# Side-chain replacements in a minibinder against a bacterial acyl-CoA thioesterase

An arginine on a strand marked the binding site of the target, a bacterial acyl-CoA thioesterase, beside loops bearing valines, prolines and a second arginine. All structures and outcomes described here were computed, and none was measured experimentally.

Target sequence: MTDKAASSTTFRVRYQETDQMGFVYYGNYFTWFEVGRTELFRAAGLPYTMMEEQGIYLPVTHAECNYKSSCKYDDLVTVVTGIEKITPVRIQFYYRVLAGDDRVLASGSTTHAFIDSSGRPVNLAKKAPVLWSKIQEIV

Starting 92-residue binder: ETLEEYLDAMKDILEELKKEGQEGGESIEEIQRELLNKLKVFVKLAVKKFGIDSKEEKEDLMKKLLEKYKKVFASVGIDEDELEEFLKEVLS

Computed backbone of the complex, before any changes:
Amino acid sequence: MTDKAASSTTFRVRYQETDQMGFVYYGNYFTWFEVGRTELFRAAGLPYTMMEEQGIYLPVTHAECNYKSSCKYDDLVTVVTGIEKITPVRIQFYYRVLAGDDRVLASGSTTHAFIDSSGRPVNLAKKAPVLWSKIQEIV
Amino acid sequence: ETLEEYLDAMKDILEELKKEGQEGGESIEEIQRELLNKLKVFVKLAVKKFGIDSKEEKEDLMKKLLEKYKKVFASVGIDEDELEEFLKEVLS
Repeated sequence: MTDKAASSTTFRVRYQETDQMGFVYYGNYFTWFEVGRTELFRAAGLPYTMMEEQGIYLPVTHAECNYKSSCKYDDLVTVVTGIEKITPVRIQFYYRVLAGDDRVLASGSTTHAFIDSSGRPVNLAKKAPVLWSKIQEIV
Repeated sequence: ETLEEYLDAMKDILEELKKEGQEGGESIEEIQRELLNKLKVFVKLAVKKFGIDSKEEKEDLMKKLLEKYKKVFASVGIDEDELEEFLKEVLS
């Protein structure tokens, strides 16, 4: 049985995120994914800055996005983010980008390693057991 | 951090990656590739971190790597001779 929690963050598409035709440039979806996962952790009381103060960093090792519909400047979009899978050595997030009418605009995932400030891979459950336990509560 | 502590920590990472691949249904060949790729990264980081430069130091490191990791790699079908050949290439 898997318990999964999701976080939602809503914003309007900014002019700077669009091309000359007014459509969102595809790469900006990854920036939206970043907003989603950082807000997921913030809402859980584990802002990324707190993890970094403990010397734990989560570099992206893989990212993918499936684009289903375009969106434009000033559209209202919601990024729904959750934890797809976590092990002591990696965490994978899932994302859905929704239009204001809840139509799915894109979906995707990112996979992250856990490293320390020197770039060394760490086993999170052993290196930071309290942080590990709190992340398990997010599911 | 000592070299031994580093190698123990990296062994633990390799064990977790193996477990993850097995539970995820990856083929033995996929798991082998993942572990070898990560070992290469870990060895290069160790060489840099601990200043391993001389031929003698590299040979000592290779002996420690073989002893520490031979069982985890054998469990995925990479015997000690194959692991040694891989490490010789990485440390060359």

Each design was made from, and compared with, the best binder so far, called the parent. Replaced residues belong to the binder, and their contact partners to the target.

## 1. Glu1Asp + Glu16His

Glu1, at the binder's N-terminus, formed a salt bridge with target Arg120, while Glu16 in helix 1 lay against Pro88 and Val89. The design performed worse than the parent in prediction. No reliable complex emerged, leaving the cause open.

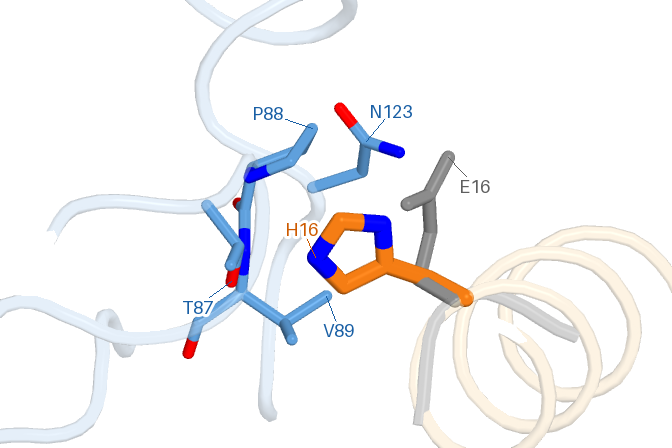
Glu16His overlaid on the parent's pose near target Pro88 and Val89, with the old side chain gray, the new one orange and target residues blue. Dashes in these pictures mark polar contacts in a single prediction; some don't hold up in repeat predictions, and the text doesn't count them.

## 2. Ile13Met + Glu16Trp + Glu34Tyr

Ile13 in helix 1 contacted target Val89, Val122 and Asn123, Glu16 touched Pro88 and Val89, and Glu34 in helix 2 paired with Arg90. The replacements were predicted to disfavor complex formation. The binder's placement was uncertain, and the bulkier side chains may have fitted poorly.

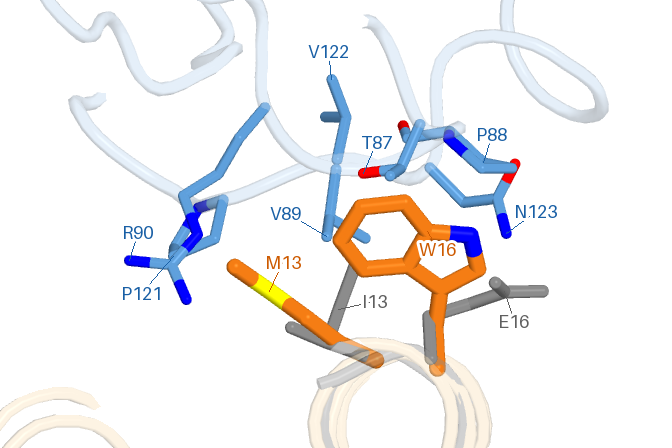
Ile13Met and Glu16Trp on the parent's pose, near target Pro88, Val89 and Val122.

## 3. Met10Gln + Glu16Asn + Glu20Asp

In helix 1, Met10 rested on target Arg120 and Glu16 on Pro88 and Val89. Glu20 touched Thr87 and Arg90, with a hydrogen bond to the former and a salt bridge to the latter. The modelled design was a looser partner, with no dependable pose. Aspartate retains the charge but may have lacked the reach for those bonds.

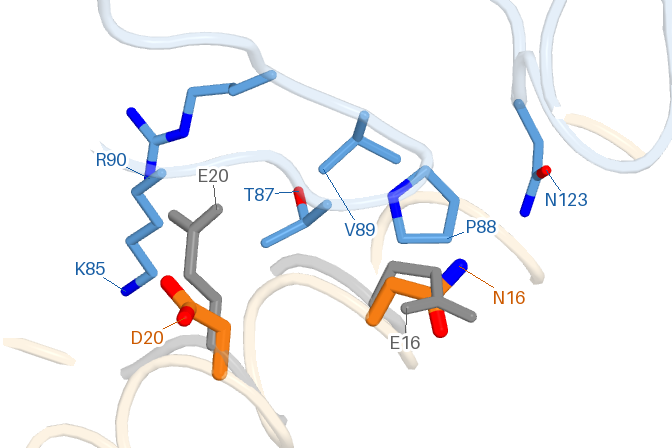
Glu20Asp and Glu16Asn on the parent's pose, near target Thr87, Val89 and Arg90.

## 4. Glu1Trp + Glu16Phe

Aromatic rings replaced the glutamates facing target Arg120 and the Pro88–Val89 loop. Predicted performance fell below the parent's. Without a settled pose, neither replacement could be singled out.

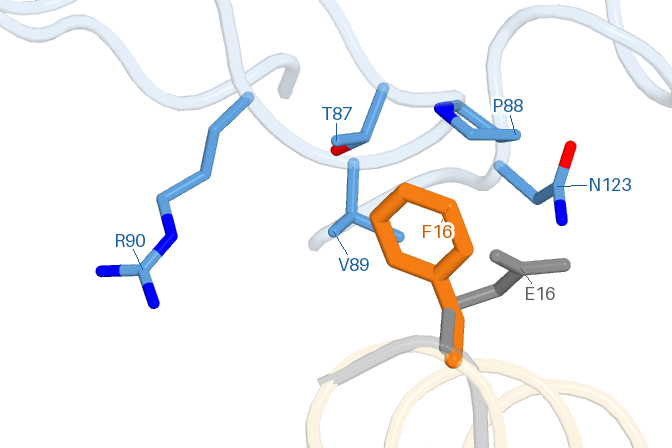
Glu16Phe on the parent's pose, beside target Pro88 and Val89.

## 5. Glu1Asp + Glu20Gln

Glu1 paired with target Arg120, and Glu20 bonded to Thr87 and Arg90. This combination likely disfavored complex formation. Its geometry was unresolved, but neutral glutamine could not have preserved the salt bridge with Arg90.

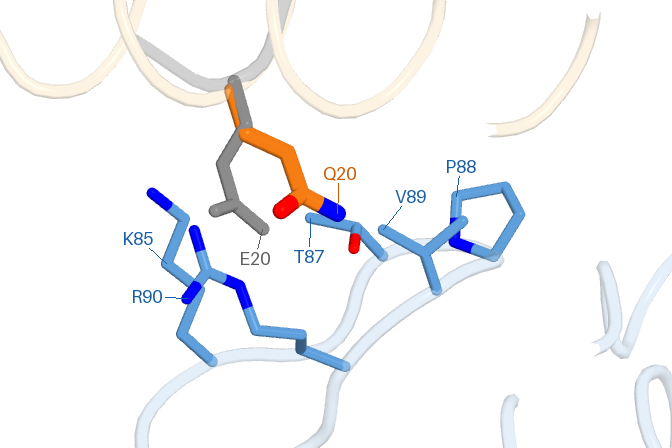
Glu20Gln on the parent's pose, facing target Thr87 and Arg90.

## 6. Glu20Gln + Glu34Asp

Both original glutamates formed salt bridges with target Arg90, one from each helix. The target was expected to find this design a looser partner. No convincing arrangement was found, possibly because one acid was neutralized and the other shortened.

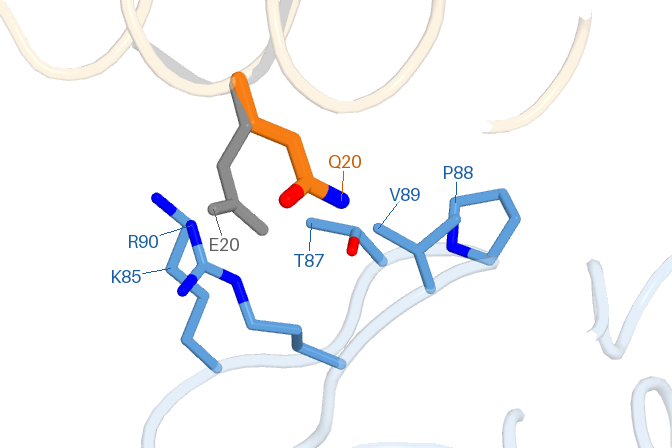
Glu20Gln on the parent's pose, with target Lys85, Thr87 and Arg90.

## 7. Glu1Asp + Leu17Asp

Glu1 engaged target Arg120, and Leu17 in helix 1 leaned on Val89. The computed design performed worse and could not be placed reliably. A carboxylate against a nonpolar valine would plausibly be costly, since it sheds water without gaining a partner.

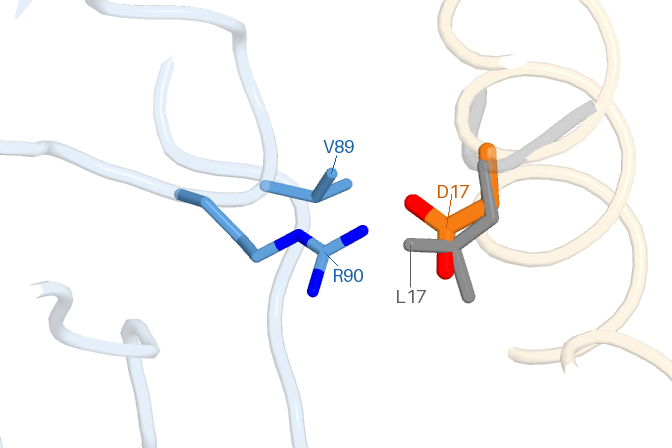
Leu17Asp on the parent's pose, next to target Val89 and Arg90.

## 8. Glu1Arg + Ile13Val + Glu16Lys

Glu1 paired with target Arg120, while Ile13 and Glu16 shared Val89 and its neighboring loops. The changes were predicted to hinder complex formation, and the pose was indeterminate. Reversing two charges near an arginine-bearing site may have introduced repulsion.

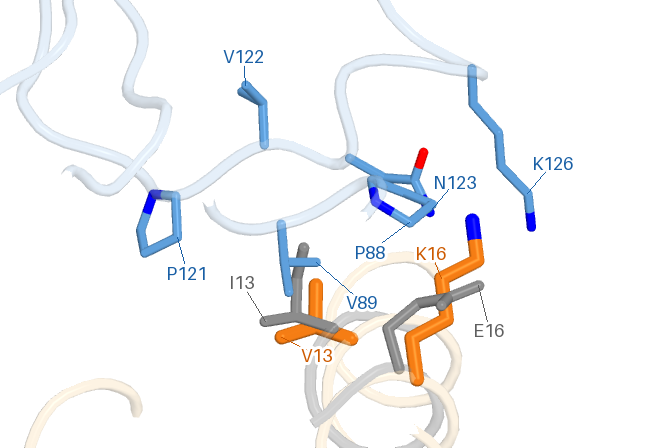
Ile13Val and Glu16Lys on the parent's pose, near target Pro88, Val89 and Val122.

## 9. Ile13Leu + Glu20Asp

Ile13 sat against target Val89, Val122 and Asn123, and Glu20 linked Thr87 and Arg90. Looser binding was predicted, with no trustworthy structure. Both replacements were conservative, suggesting that side-chain shape or length mattered as well as chemical class.

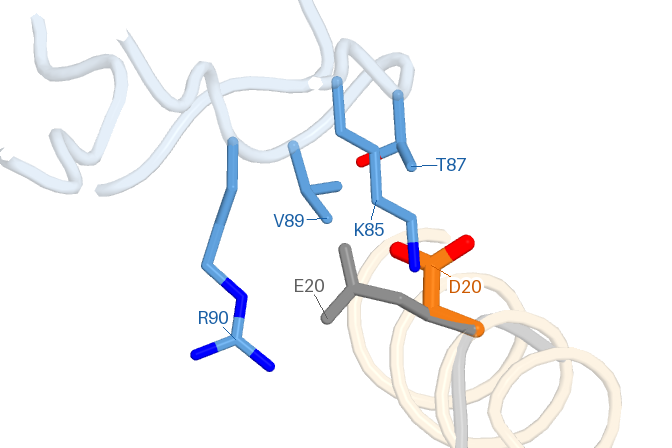
Glu20Asp on the parent's pose, opposite target Thr87 and Arg90.

## 10. Ile13Ala + Leu17Tyr

Ile13 and Leu17, a helical turn apart, both contacted target Val89. The design underperformed the parent in the model. Its contacts were uncertain, although a small methyl group and a large ring may have matched the valine poorly.

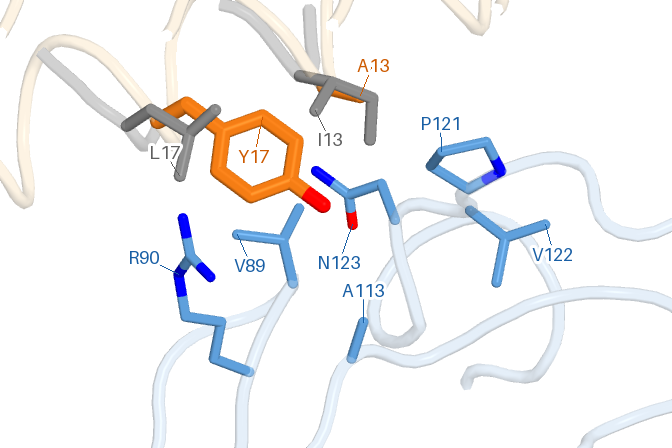
Leu17Tyr and Ile13Ala near target Val89, Arg90 and Pro121.

## 11. Glu16Pro + Glu20Gln

Glu16 covered target Pro88 and Val89, and Glu20 bonded to Thr87 and Arg90. The pair likely worked against complex formation, and no clear binding mode appeared. Proline lacks a backbone amide hydrogen and may have distorted helix 1, on top of the charge lost at position 20.

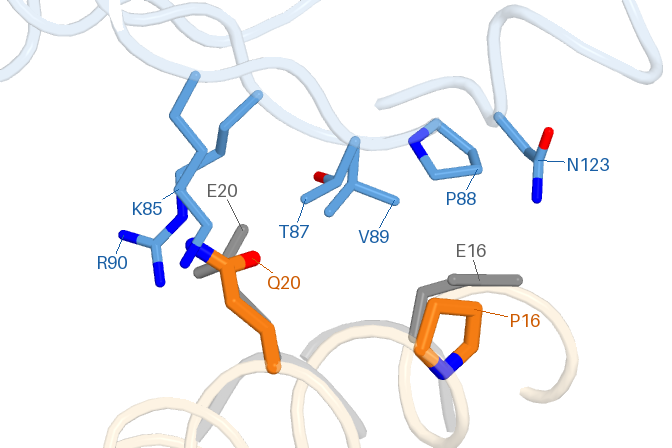
Glu20Gln and Glu16Pro on the parent's pose, along target Thr87, Pro88, Val89 and Arg90.

## 12. Ile13Val + Glu34Gln

Ile13 touched target Val89, Val122 and Asn123, and Glu34 paired with Arg90. The target was predicted to hold this design more loosely. The modelled complex was too uncertain to reveal why.

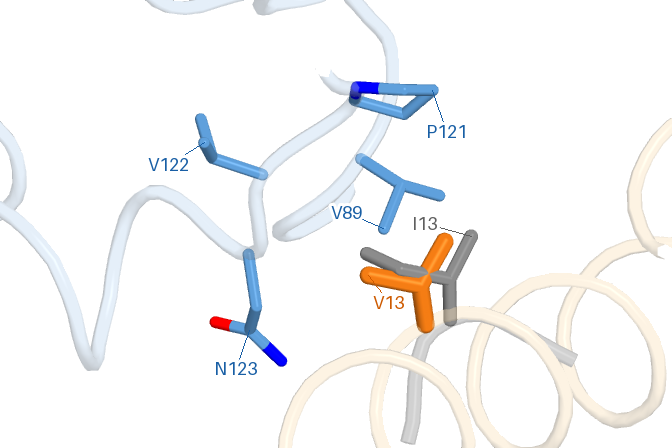
Ile13Val among target Val89, Pro121, Val122 and Asn123.

## 13. Tyr6Trp + Asn37Asp

Tyr6 in helix 1 only grazed target Arg120, and Asn37 in helix 2 had no consistent partner. The design performed better in prediction and became the parent. Trp6 lay against Arg120 and binder Ile13 gained contact with Pro121, while Asp37 remained unengaged. The broader ring probably suited the arginine, although the added negative charge could also have helped.

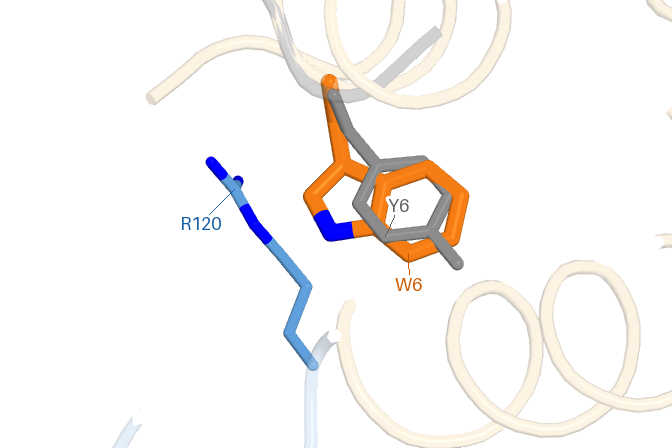
Tyr6Trp beside target Arg120.

## 14. Met10Gln + Glu20Val + Phe42Tyr

Met10 contacted target Arg120, Glu20 bonded to Thr87 and Arg90, and Phe42 in helix 2 rested on Pro121. These replacements were predicted to disfavor complex formation strongly. No credible pose remained. Valine could make neither of Glu20's polar bonds, and the other replacements added polarity at packing positions, so each may have contributed.

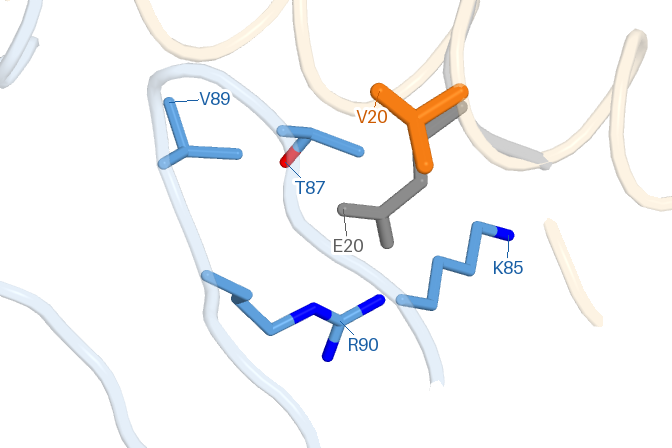
Glu20Val on the parent's pose, near target Thr87 and Arg90.

## 15. Glu1Met + Ile13Val + Glu16Gln

Glu1 paired with target Arg120, Ile13 contacted Val89, Pro121, Val122 and Asn123, and Glu16 touched Pro88 and Val89. The model made this a far looser partner. Its position on the target was undefined, so contacts offered no explanation.

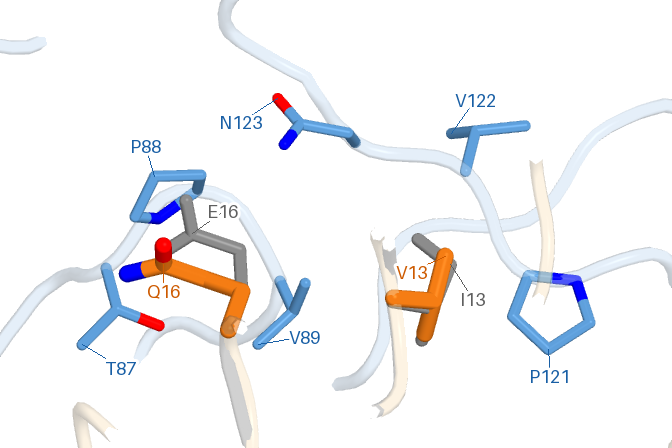
Ile13Val and Glu16Gln on the parent's pose, near target Pro88, Val89 and Pro121.

## 16. Leu17Ile + Lys38Phe

Leu17 lay on target Val89, while Lys38 in helix 2 made no lasting contact. The design performed far better in prediction and was carried forward.

Phe38 settled against target Thr61, Arg90, Thr111 and Ala113, whereas Ile17 merely brushed Val89 and Arg90. The pose shifted: binder Trp6 reached Gly119, Ala9 met Arg120, and Glu26 formed a salt bridge with Lys85. Binder Met10 left Arg120, and Asp12 lost its hydrogen bond to Asn123 and its packing against Lys126. Covering the strand surface with a ring, while removing a positive charge near Arg90, probably helped, although neither replacement was tested alone.

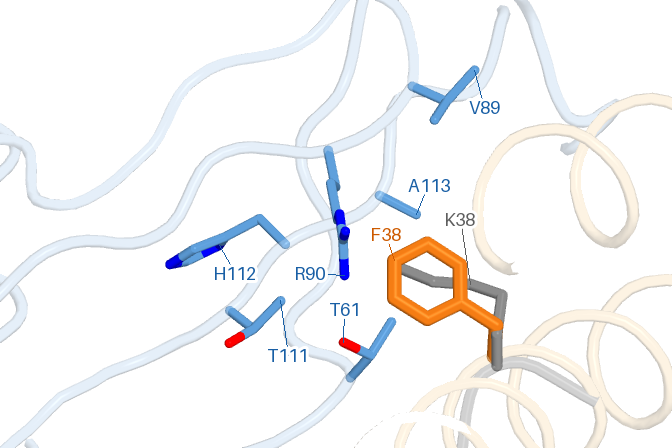
Lys38Phe with the old binder overlaid on the new pose, among target Thr61, Arg90, Thr111 and Ala113.

## 17. Trp6Phe + Ile13Val

Trp6 lay along target Gly119, Arg120 and Pro121, and Ile13 contacted Val89, Pro121, Val122 and Asn123. The pair was predicted to favor complex formation, and both replacements were kept.

Phe6 retained the same partners, Val13 kept only Val89 and Pro121, and binder Asp37 lost a hydrogen bond it had made to His62 in the parent. These contacts did not explain the gain. Ile13Val had appeared in the poorer designs 8, 12 and 15, so its effect may have depended on the pose or the accompanying replacements.

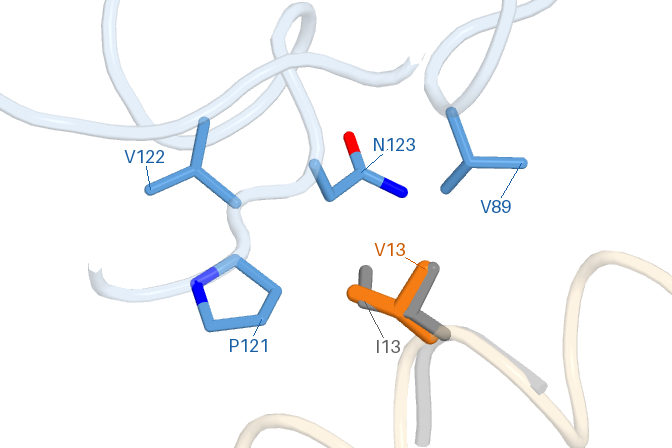
Ile13Val near target Val89, Pro121, Val122 and Asn123.

## 18. Glu1Met + Glu34Thr + Leu45Asn

Glu1 and Glu34 packed and formed salt bridges with target Arg120 and Arg90, respectively, and Leu45 in helix 2 touched Ile115. The target was expected to find this design a tighter partner, and it replaced the parent.

Met1 still lay against Arg120, while Thr34 scarcely reached Arg90. Asn45 contacted Gly119 and hydrogen-bonded to its backbone, and binder Lys49 gained contact with Ser118. This hold on the loop may have offset the lost salt bridges, particularly as binder Glu20 and Glu26 paired with Arg90.

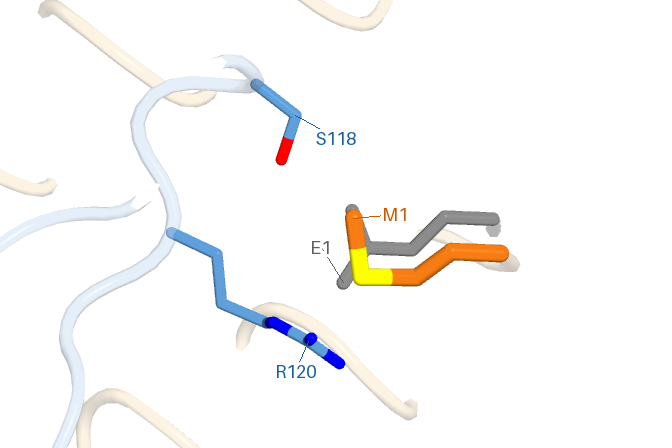
Glu1Met near target Ser118 and Arg120.

## What the predictions favored

Design 18 was the best overall, predicted to be far better than the starting binder and modelled with a confident interface. It carried Glu1Met + Tyr6Phe + Ile13Val + Leu17Ile + Glu34Thr + Asn37Asp + Lys38Phe + Leu45Asn.

Final sequence: MTLEEFLDAMKDVLEEIKKEGQEGGESIEEIQRTLLDFLKVFVKNAVKKFGIDSKEEKEDLMKKLLEKYKKVFASVGIDEDELEEFLKEVLS

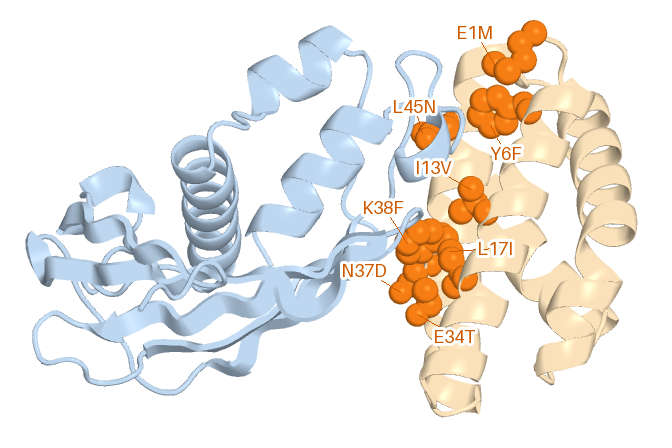
The final complex, with the target pale blue, the binder pale orange and side chains that differ from the start as orange spheres.

The predictions favored aromatic rings at binder position 38, over target Thr61, Arg90, Thr111 and Ala113, and at position 6, along Gly119, Arg120 and Pro121. Nonpolar binder residues extended this surface: Met1 and Ala9 on Arg120, Met10 on Pro121, Val13 on Val89 and Pro121, Val41 on Pro59 and Thr61, and Phe42 on Ala113 and Pro121. The favored polar anchors were binder Glu20 for Thr87 and Arg90, Glu26 for Lys85 and Arg90, and Asn45 for the Gly119 backbone.

Every design that replaced binder Glu16 or Glu20 was predicted to be worse, as were those with aspartate or tyrosine at position 17, although all carried other replacements. The salt bridges from positions 1 and 34 appeared dispensable once the rest of the interface had changed. The predictions thus favored keeping both helix 1 glutamates, covering the strands and the Pro121 loop with nonpolar side chains, and avoiding added positive charge near the target's arginines.